# Tuning a minibinder against a DUF6942 family protein

The starting design is a 67-residue minibinder with an acidic N-terminal loop and two helices, modelled against a DUF6942 family protein from Gammaproteobacteria.

Target sequence: MSHLVGLGDSNFRLAIYIENRPPLDEYQNLMSLRPMQSGEISHIAQSTGNHWRKIFNVYAKLIDQLWPSAYNSWQDYRDHKLLQAGSQLALLFSKPDISVAGRIHVIAGKGYAAKLGYDIEKLSQPVVEGGKDFGVSVDQSLIVIPYLDYRQLSNAKIDLLVELIGQLTPSGQ

Starting binder: DDDDDDDDEENLTPRQRRRLQRRERRERREHIRYLRRLLRNQPLSPRDRQFILIFIRILERMNRQQQ

Predicted structure:
Amino acid sequence: MSHLVGLGDSNFRLAIYIENRPPLDEYQNLMSLRPMQSGEISHIAQSTGNHWRKIFNVYAKLIDQLWPSAYNSWQDYRDHKLLQAGSQLALLFSKPDISVAGRIHVIAGKGYAAKLGYDIEKLSQPVVEGGKDFGVSVDQSLIVIPYLDYRQLSNAKIDLLVELIGQLTPSGQ
Amino acid sequence: DDDDDDDDEENLTPRQRRRLQRRERRERREHIRYLRRLLRNQPLSPRDRQFILIFIRILERMNRQQQ
């Protein structure tokens, strides 16, 4: 079992893998995977600025479309559930461990994916020259996507990602 | 980056939204052409072929929804 470092539920069914950490000592020194607490996302955004606020916003928008919740909005979901205990989600700073079945792995950025050994040109389907930043490995339940940023992962690309995740999770699972 | 919230689609002007939508439609058309070339020019397993056809279908649907 790989050593996991990040924020979220240790019983995750989907994880996003990101190269950078919030520029606060707690996260820079983090050595394990732990759930986030209520208010923690807001605290990171207030303490570090718009870069991390956008990351959490894009993540929340994705999940709100993929697995709608009882919350009134994606903003309420972000603040009260995202990456907390029971969310079944993680934001990981360590590399993917594909040995555990039933998990979906989303790597943010083709450059980071390449550093991790996931060459987008060697993924089984589809390596997208015209799409530039999406890659899929059906066998590994793994997707390479653009950075978590409004300009690179627009609402339309979030819709596409939701569809691609659906293809990795066959009906009845 | 003091403009990050302005780039959220919820905050775009109608003109900015139209420009974004036109760019994305062009990108999807280019993506579809690439995937169709892949189907024509490479020996693909039935599984790979099926996945690429599904991907094309998704992209075509997305283009119709933005008309």
């Amino acid at each position: 079992m790989s050593h996991l470092v990040g924020l979220g539920d240790s019983n995750f069914r989907l994880a996003i893998y990101i190269e950078n950490r919030p520029p606060l000592d707690e996260y820079q020194n983090l050595m394990s995977l732990r759930p986030m607490q209520s208010g923690e996302i807001s605290h990171i955004a207030q303490s570090t600025g718009n870069h991390w606020r956008k990351i959490f916003n894009v993540y929340a928008k994705l999940i709100d479309q993929l697995w709608p919740s009882a919350y009134n909005s994606w903003q309420d979901y972000r603040d009260h559930k995202l990456l907390q205990a029971g969310s079944q989600l993680a934001l990981l700073f360590s590399k993917p461990d594909i040995s555990v079945a039933g998990r979906i792995h989303v790597i943010a950025g083709k450059g980071y994916a390449a550093k991790l050994g996931y060459d987008i040109e060697k993924l089984s389907q589809p390596v997208v020259e015209g799409g530039k930043d999406f890659g899929v490995s059906v066998d590994q339940s793994l997707i390479v996507i653009p950075y978590l940023d409004y300009r690179q992962l627009s609402n339309a690309k979030i819709d596409l990602l939701v569809e691609l995740i659906g293809q990795l999770t066959p009906s009845g699972q | 980056d003091d403009d990050d919230d302005d780039d959220d689609e919820e905050n775009l002007t109608p003109r900015q939204r139209r420009r974004l939508q036109r760019r994305e439609r062009r990108e999807r058309r280019e993506h579809i052409r690439y995937l169709r070339r892949l189907l024509r020019n490479q020996p693909l397993s039935p599984r790979d072929r099926q996945f690429i056809l599904i991907f094309i279908r998704i992209l075509e649907r997305m283009n119709r929804q933005q008309q």

The binder's loop forms salt bridges with target R53, K54, K61 and R151, while helix 1 reaches target S154, K157 and the stretch around V128. Helix 2 supplies the hydrophobic center, setting F51 against target V136, V138 and Q167, and F55 against target V128, L160 and L164. All structures and outcomes here come from computation rather than measurement.

## Trial 1: H31->Y

H31->Y is predicted to diminish binding sharply. The histidine, in helix 1, rests against target G131, whereas the variant cannot be placed reliably. A larger ring may not fit there, and H31 stays.

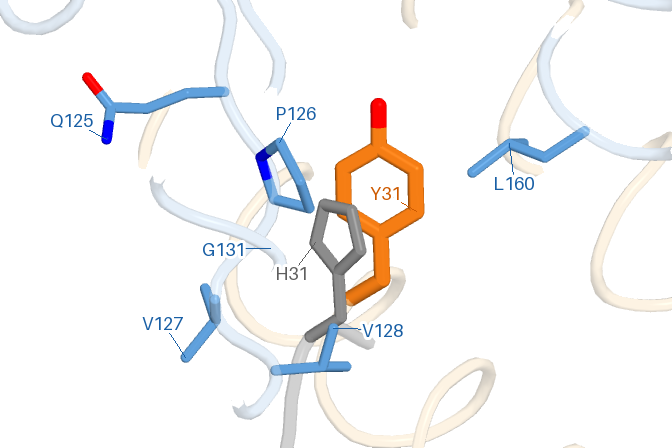
H31->Y near target V128 and G131, with the old side chain gray, the new one orange and target residues blue. In every panel, a dashed line is a polar contact in that particular model; the discussion ignores those that don't recur across predictions.

## Trial 2: I52->T

With I52->T, predicted binding is improved. In helix 2, isoleucine has no lasting partner, while threonine grazes target Q125, perhaps suiting that polar neighbor. The binder also shifts: Y34 gains target P126, and D4 leaves target N50 and K54. T52 is carried forward.

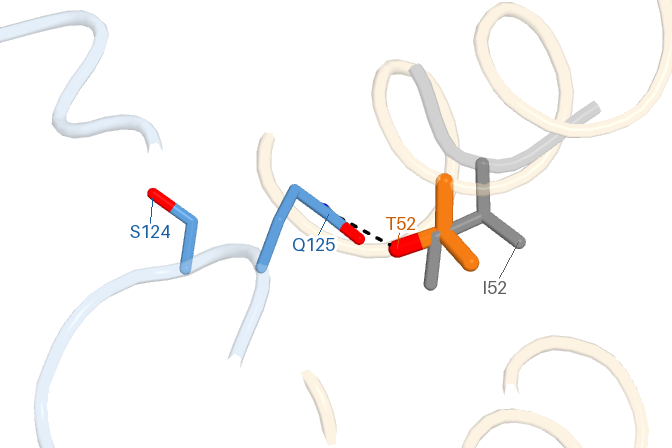
I52->T beside target S124 and Q125.

## Trial 3: E10->R, E24->D, F51->Y

Together, E10->R, E24->D and F51->Y give a much poorer predicted binder and are dropped. No dependable placement emerges. F51 sits among target V136, V138 and L164, where burying a hydroxyl could be costly, but the loop's charge reversal may also matter.

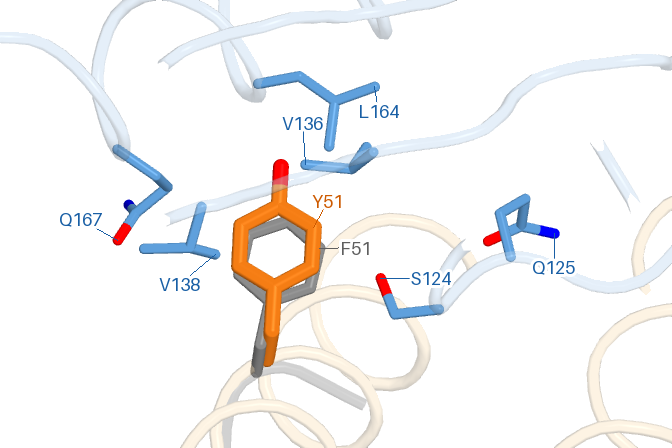
F51->Y among target V136, V138, L164 and Q167.

## Trial 4: D4->E, E24->G, I58->E, R61->A

The set D4->E, E24->G, I58->E and R61->A is computed to be strongly unfavorable and is discarded. Its binding mode is uncertain. It removes the side chains that hydrogen-bond to target S154 and form a salt bridge with target E163, while E58 could repel that same glutamate.

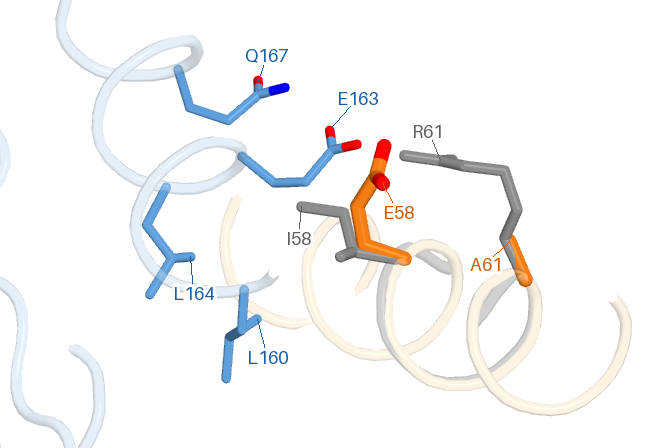
I58->E and R61->A near target E163, with the variant overlaid on the earlier pose.

## Trial 5: D8->T, P46->R, I54->A

Combining D8->T, P46->R and I54->A is predicted to boost binding, and all three are kept. Loop position 8 loses its salt bridge to target K61 but still meets target Y150. In helix 2, A54 retains the contact with target Q167, and position 46 remains unengaged. These contacts do not explain the gain.

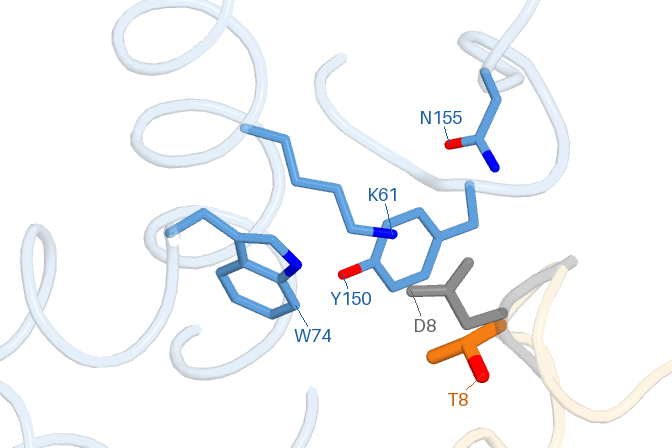
D8->T near target K61 and Y150.

## Trial 6: D1->N, T8->D, Q50->R, T52->I

Predicted binding is greatly reduced by D1->N, T8->D, Q50->R and T52->I, so none is adopted. The binder moves, position 52 loses its light contact with target Q125, and N1 and R50 find no stable partners. D8 recovers the salt bridge to target K61, which evidently cannot rescue the combination.

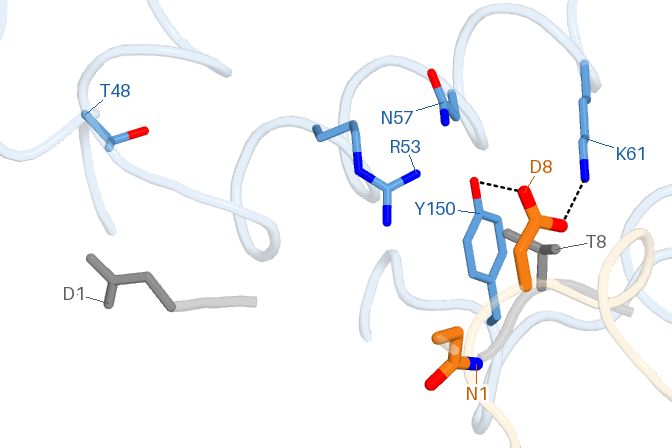
T8->D and D1->N with target R53, K61 and Y150.

## Trial 7: N11->D, E24->D, H31->M, D48->A

The variant with N11->D, E24->D, H31->M and D48->A is expected to be a stronger binder and becomes the best design so far. In a shifted pose, M31 reaches target V127, K132 and L160, where histidine met target V128. D24 keeps the hydrogen bond to target S154 and adds target A156. A48 bonds to target Q125 through backbone, replacing aspartate's bonds to target S124 and Q125, while D11 stays unengaged. Added nonpolar contact may help, though no substitution is isolated.

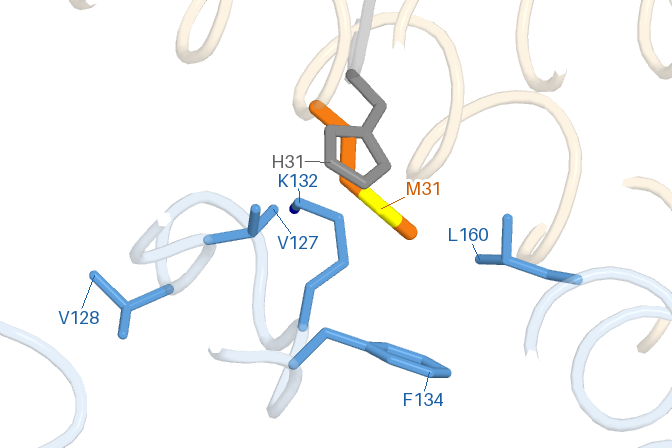
H31->M among target V127, K132 and L160.

## Trial 8: L38->M

L38->M leaves predicted binding essentially unchanged. This helix 1 leucine skims target S124, Q125 and P126, and methionine settles more firmly on the proline. Extra contact at this rim seems to matter little, and L38 remains.

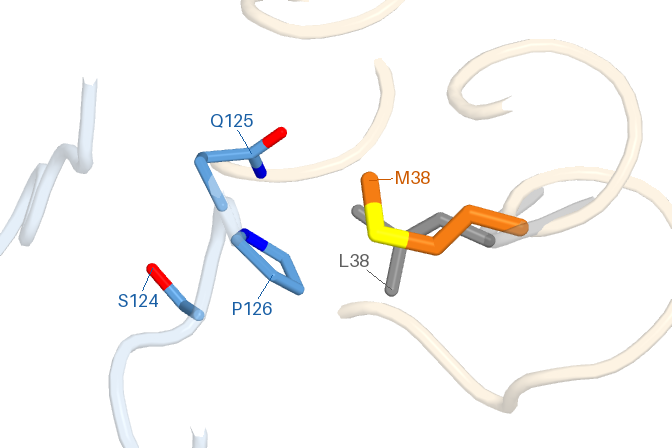
L38->M beside target S124, Q125 and P126.

## Trial 9: M31->A

M31->A is computed to be about neutral. Alanine gives up target V127, K132 and L160 and only brushes target V128, while binder L35 picks up target P126. M31 is retained, but its contacts appear dispensable.

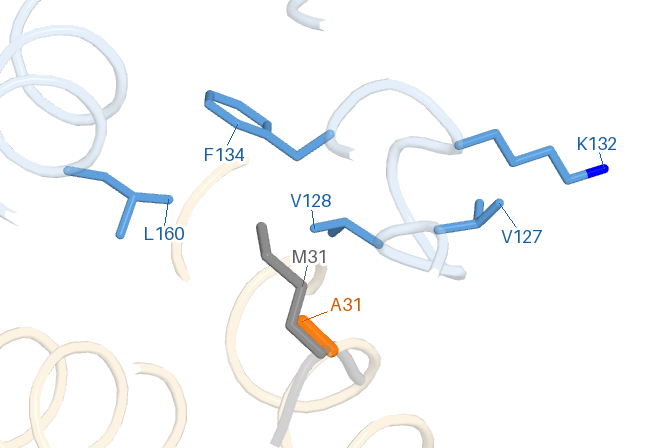
M31->A near target V127, V128, K132 and L160.

## Trial 10: A48->W

After A48->W, predicted binding is about the same, so A48 stays. Tryptophan spreads from helix 2 across target Q125, V127, V138, L164 and Q167. However, the binder repositions and its loop trades partners, losing E9's hydrogen bond to target N155, so gains and losses may cancel.

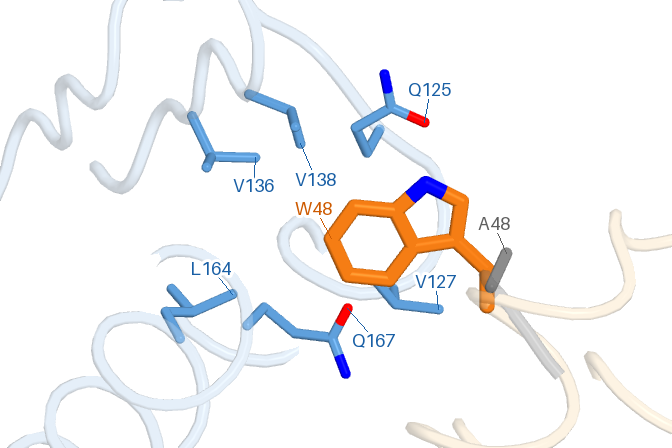
A48->W near target Q125, V138 and L164, with the old binder overlaid on the new pose.

## Trial 11: L35->Q, R37->W, L44->D, F55->Y

L35->Q, R37->W, L44->D and F55->Y yield a poorer predicted binder and are set aside. The first three positions have little or no target contact. Y55 keeps target L160 and L164 but loses target V127, so a hydroxyl in this nonpolar patch is a plausible cause.

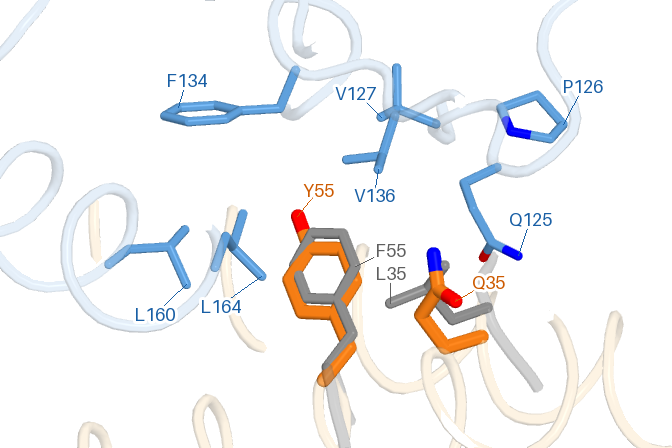
F55->Y and L35->Q with target Q125, V127, L160 and L164.

## Trial 12: F51->L

On its own, F51->L is computed to be highly unfavorable. Leucine still reaches target V136 and Q167 but loses target Q125, V138, L164 and L168. Neighboring binder residues R47 and T52 also lose their hydrogen bonds. Hydrophobicity alone seems insufficient without the broad ring, and F51 is kept.

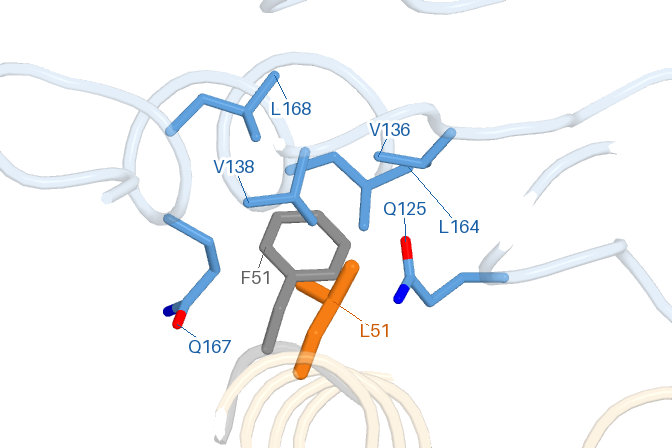
F51->L among target V136, V138, L164 and L168.

## Trial 13: E30->K, R47->G, F55->I, I58->S

A far weaker binder is expected from E30->K, R47->G, F55->I and I58->S, and none goes forward. K30 forfeits the salt bridge to target K132, G47 releases target V138, and I55 leaves target V127 and L160 as the binder shifts. S58 gains a hydrogen bond to target E163, apparently too little compensation.

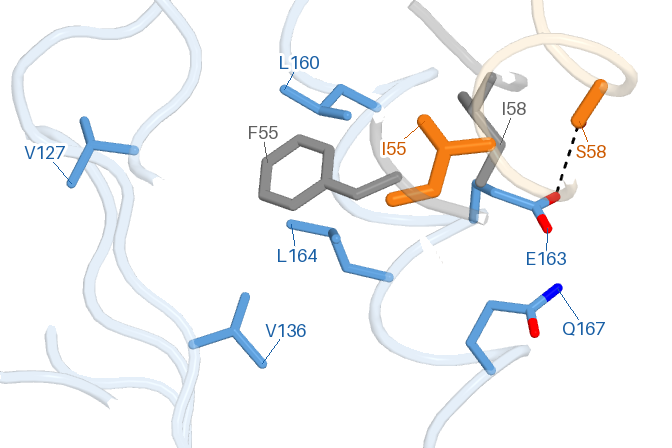
F55->I and I58->S near target V127, L160 and E163.

## Trial 14: D5->Y, R23->M, E27->N, F51->R

D5->Y, R23->M, E27->N and F51->R are predicted to diminish binding severely and are rejected. The complex cannot be modelled with confidence. Arginine would bring charge into F51's largely hydrophobic site, although removing E27's salt bridge to target K157 and R23's hydrogen bond to target R151 could contribute.

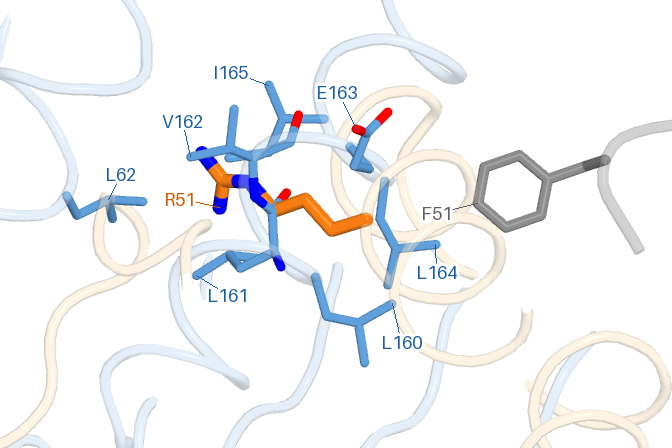
F51->R with target L160, E163 and L164, the variant overlaid on the earlier pose.

## Trial 15: D7->N, T8->L, E9->Q, F55->I

With D7->N, T8->L, E9->Q and F55->I, predicted binding is heavily reduced, and the best design so far stands. The loop loses much of its hold: position 7 moves from target R53 and K54 to target Q75, L8 and Q9 disengage, and E10 parts from target K61. I55 again loses target V127 and L160, so either region could be responsible.

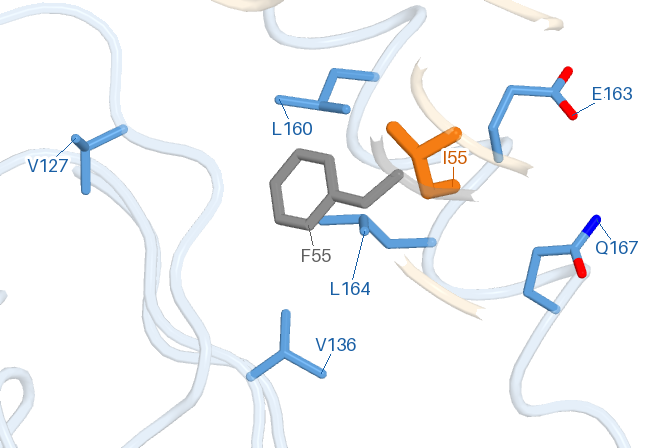
F55->I near target V127, L160, E163 and L164.

## Trial 16: L38->A

L38->A makes no appreciable difference to predicted binding and is not kept. The faint contacts with target S124, Q125 and P126 vanish, as does binder T52's hydrogen bond to target Q125. With alanine and methionine both tolerated, position 38 looks peripheral.

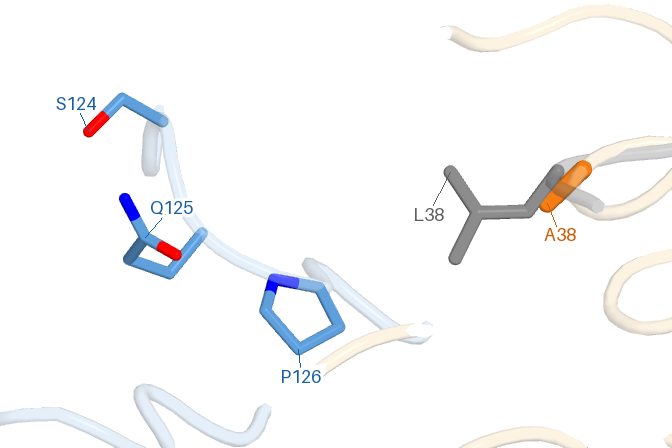
L38->A beside target S124, Q125 and P126.

## Trial 17: D24->E, L38->A, A48->H

The combination of D24->E, L38->A and A48->H is computed to be unfavorable and is left behind. E24 still bonds to target S154 but loses target A156, and H48 exchanges target Q125 for target S124 and V138. Since L38->A alone is neutral, the cost probably involves position 24, 48 or both.

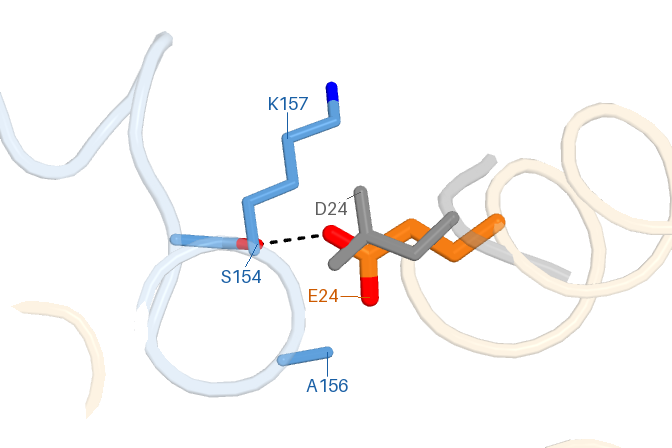
D24->E near target S154, A156 and K157.

## The resulting design and what the target wants

The overall best comes from trial 7 and carries D8->T, N11->D, E24->D, H31->M, P46->R, D48->A, I52->T and I54->A. It is a far better predicted binder than the start, with a confidently modelled interface.

Final binder: DDDDDDDTEEDLTPRQRRRLQRRDRRERREMIRYLRRLLRNQPLSRRARQFTLAFIRILERMNRQQQ

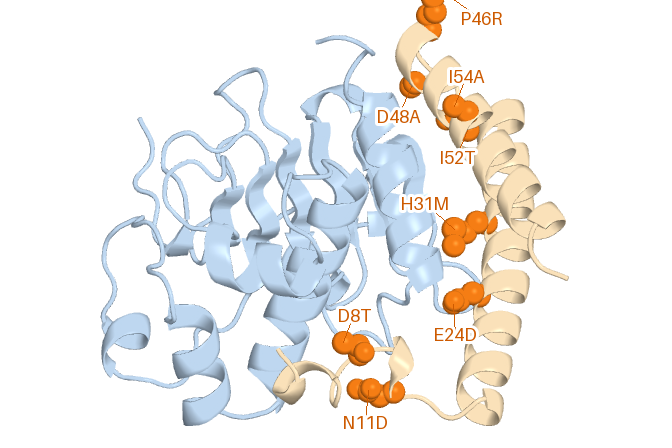
The final complex, with the target pale blue, the binder pale orange and side chains that differ from the start as orange spheres.

The predictions favor two phenylalanines on helix 2. F51, against target V136, V138, L164 and L168, has the clearest support, since even leucine is very costly. F55 covers target V127, L160 and L164, and every variant replacing it fares worse, though always alongside other substitutions.

Around that center, the favored design pairs binder E27 with target K157, E30 with target K132, and R61 with target E163, while D24 hydrogen-bonds to target S154. It also has threonine at 52 and an acidic loop whose E9 and E10 reach target N155 and K61. Apart from T52, these preferences rest on grouped substitutions.

Binder positions 31, 38 and 48 accept alanine, and methionine at 38 or tryptophan at 48 adds contact without predicted benefit. The predictions argue against tyrosine at 31, smaller or more polar residues at 51 and 55, and removing several surrounding polar contacts at once.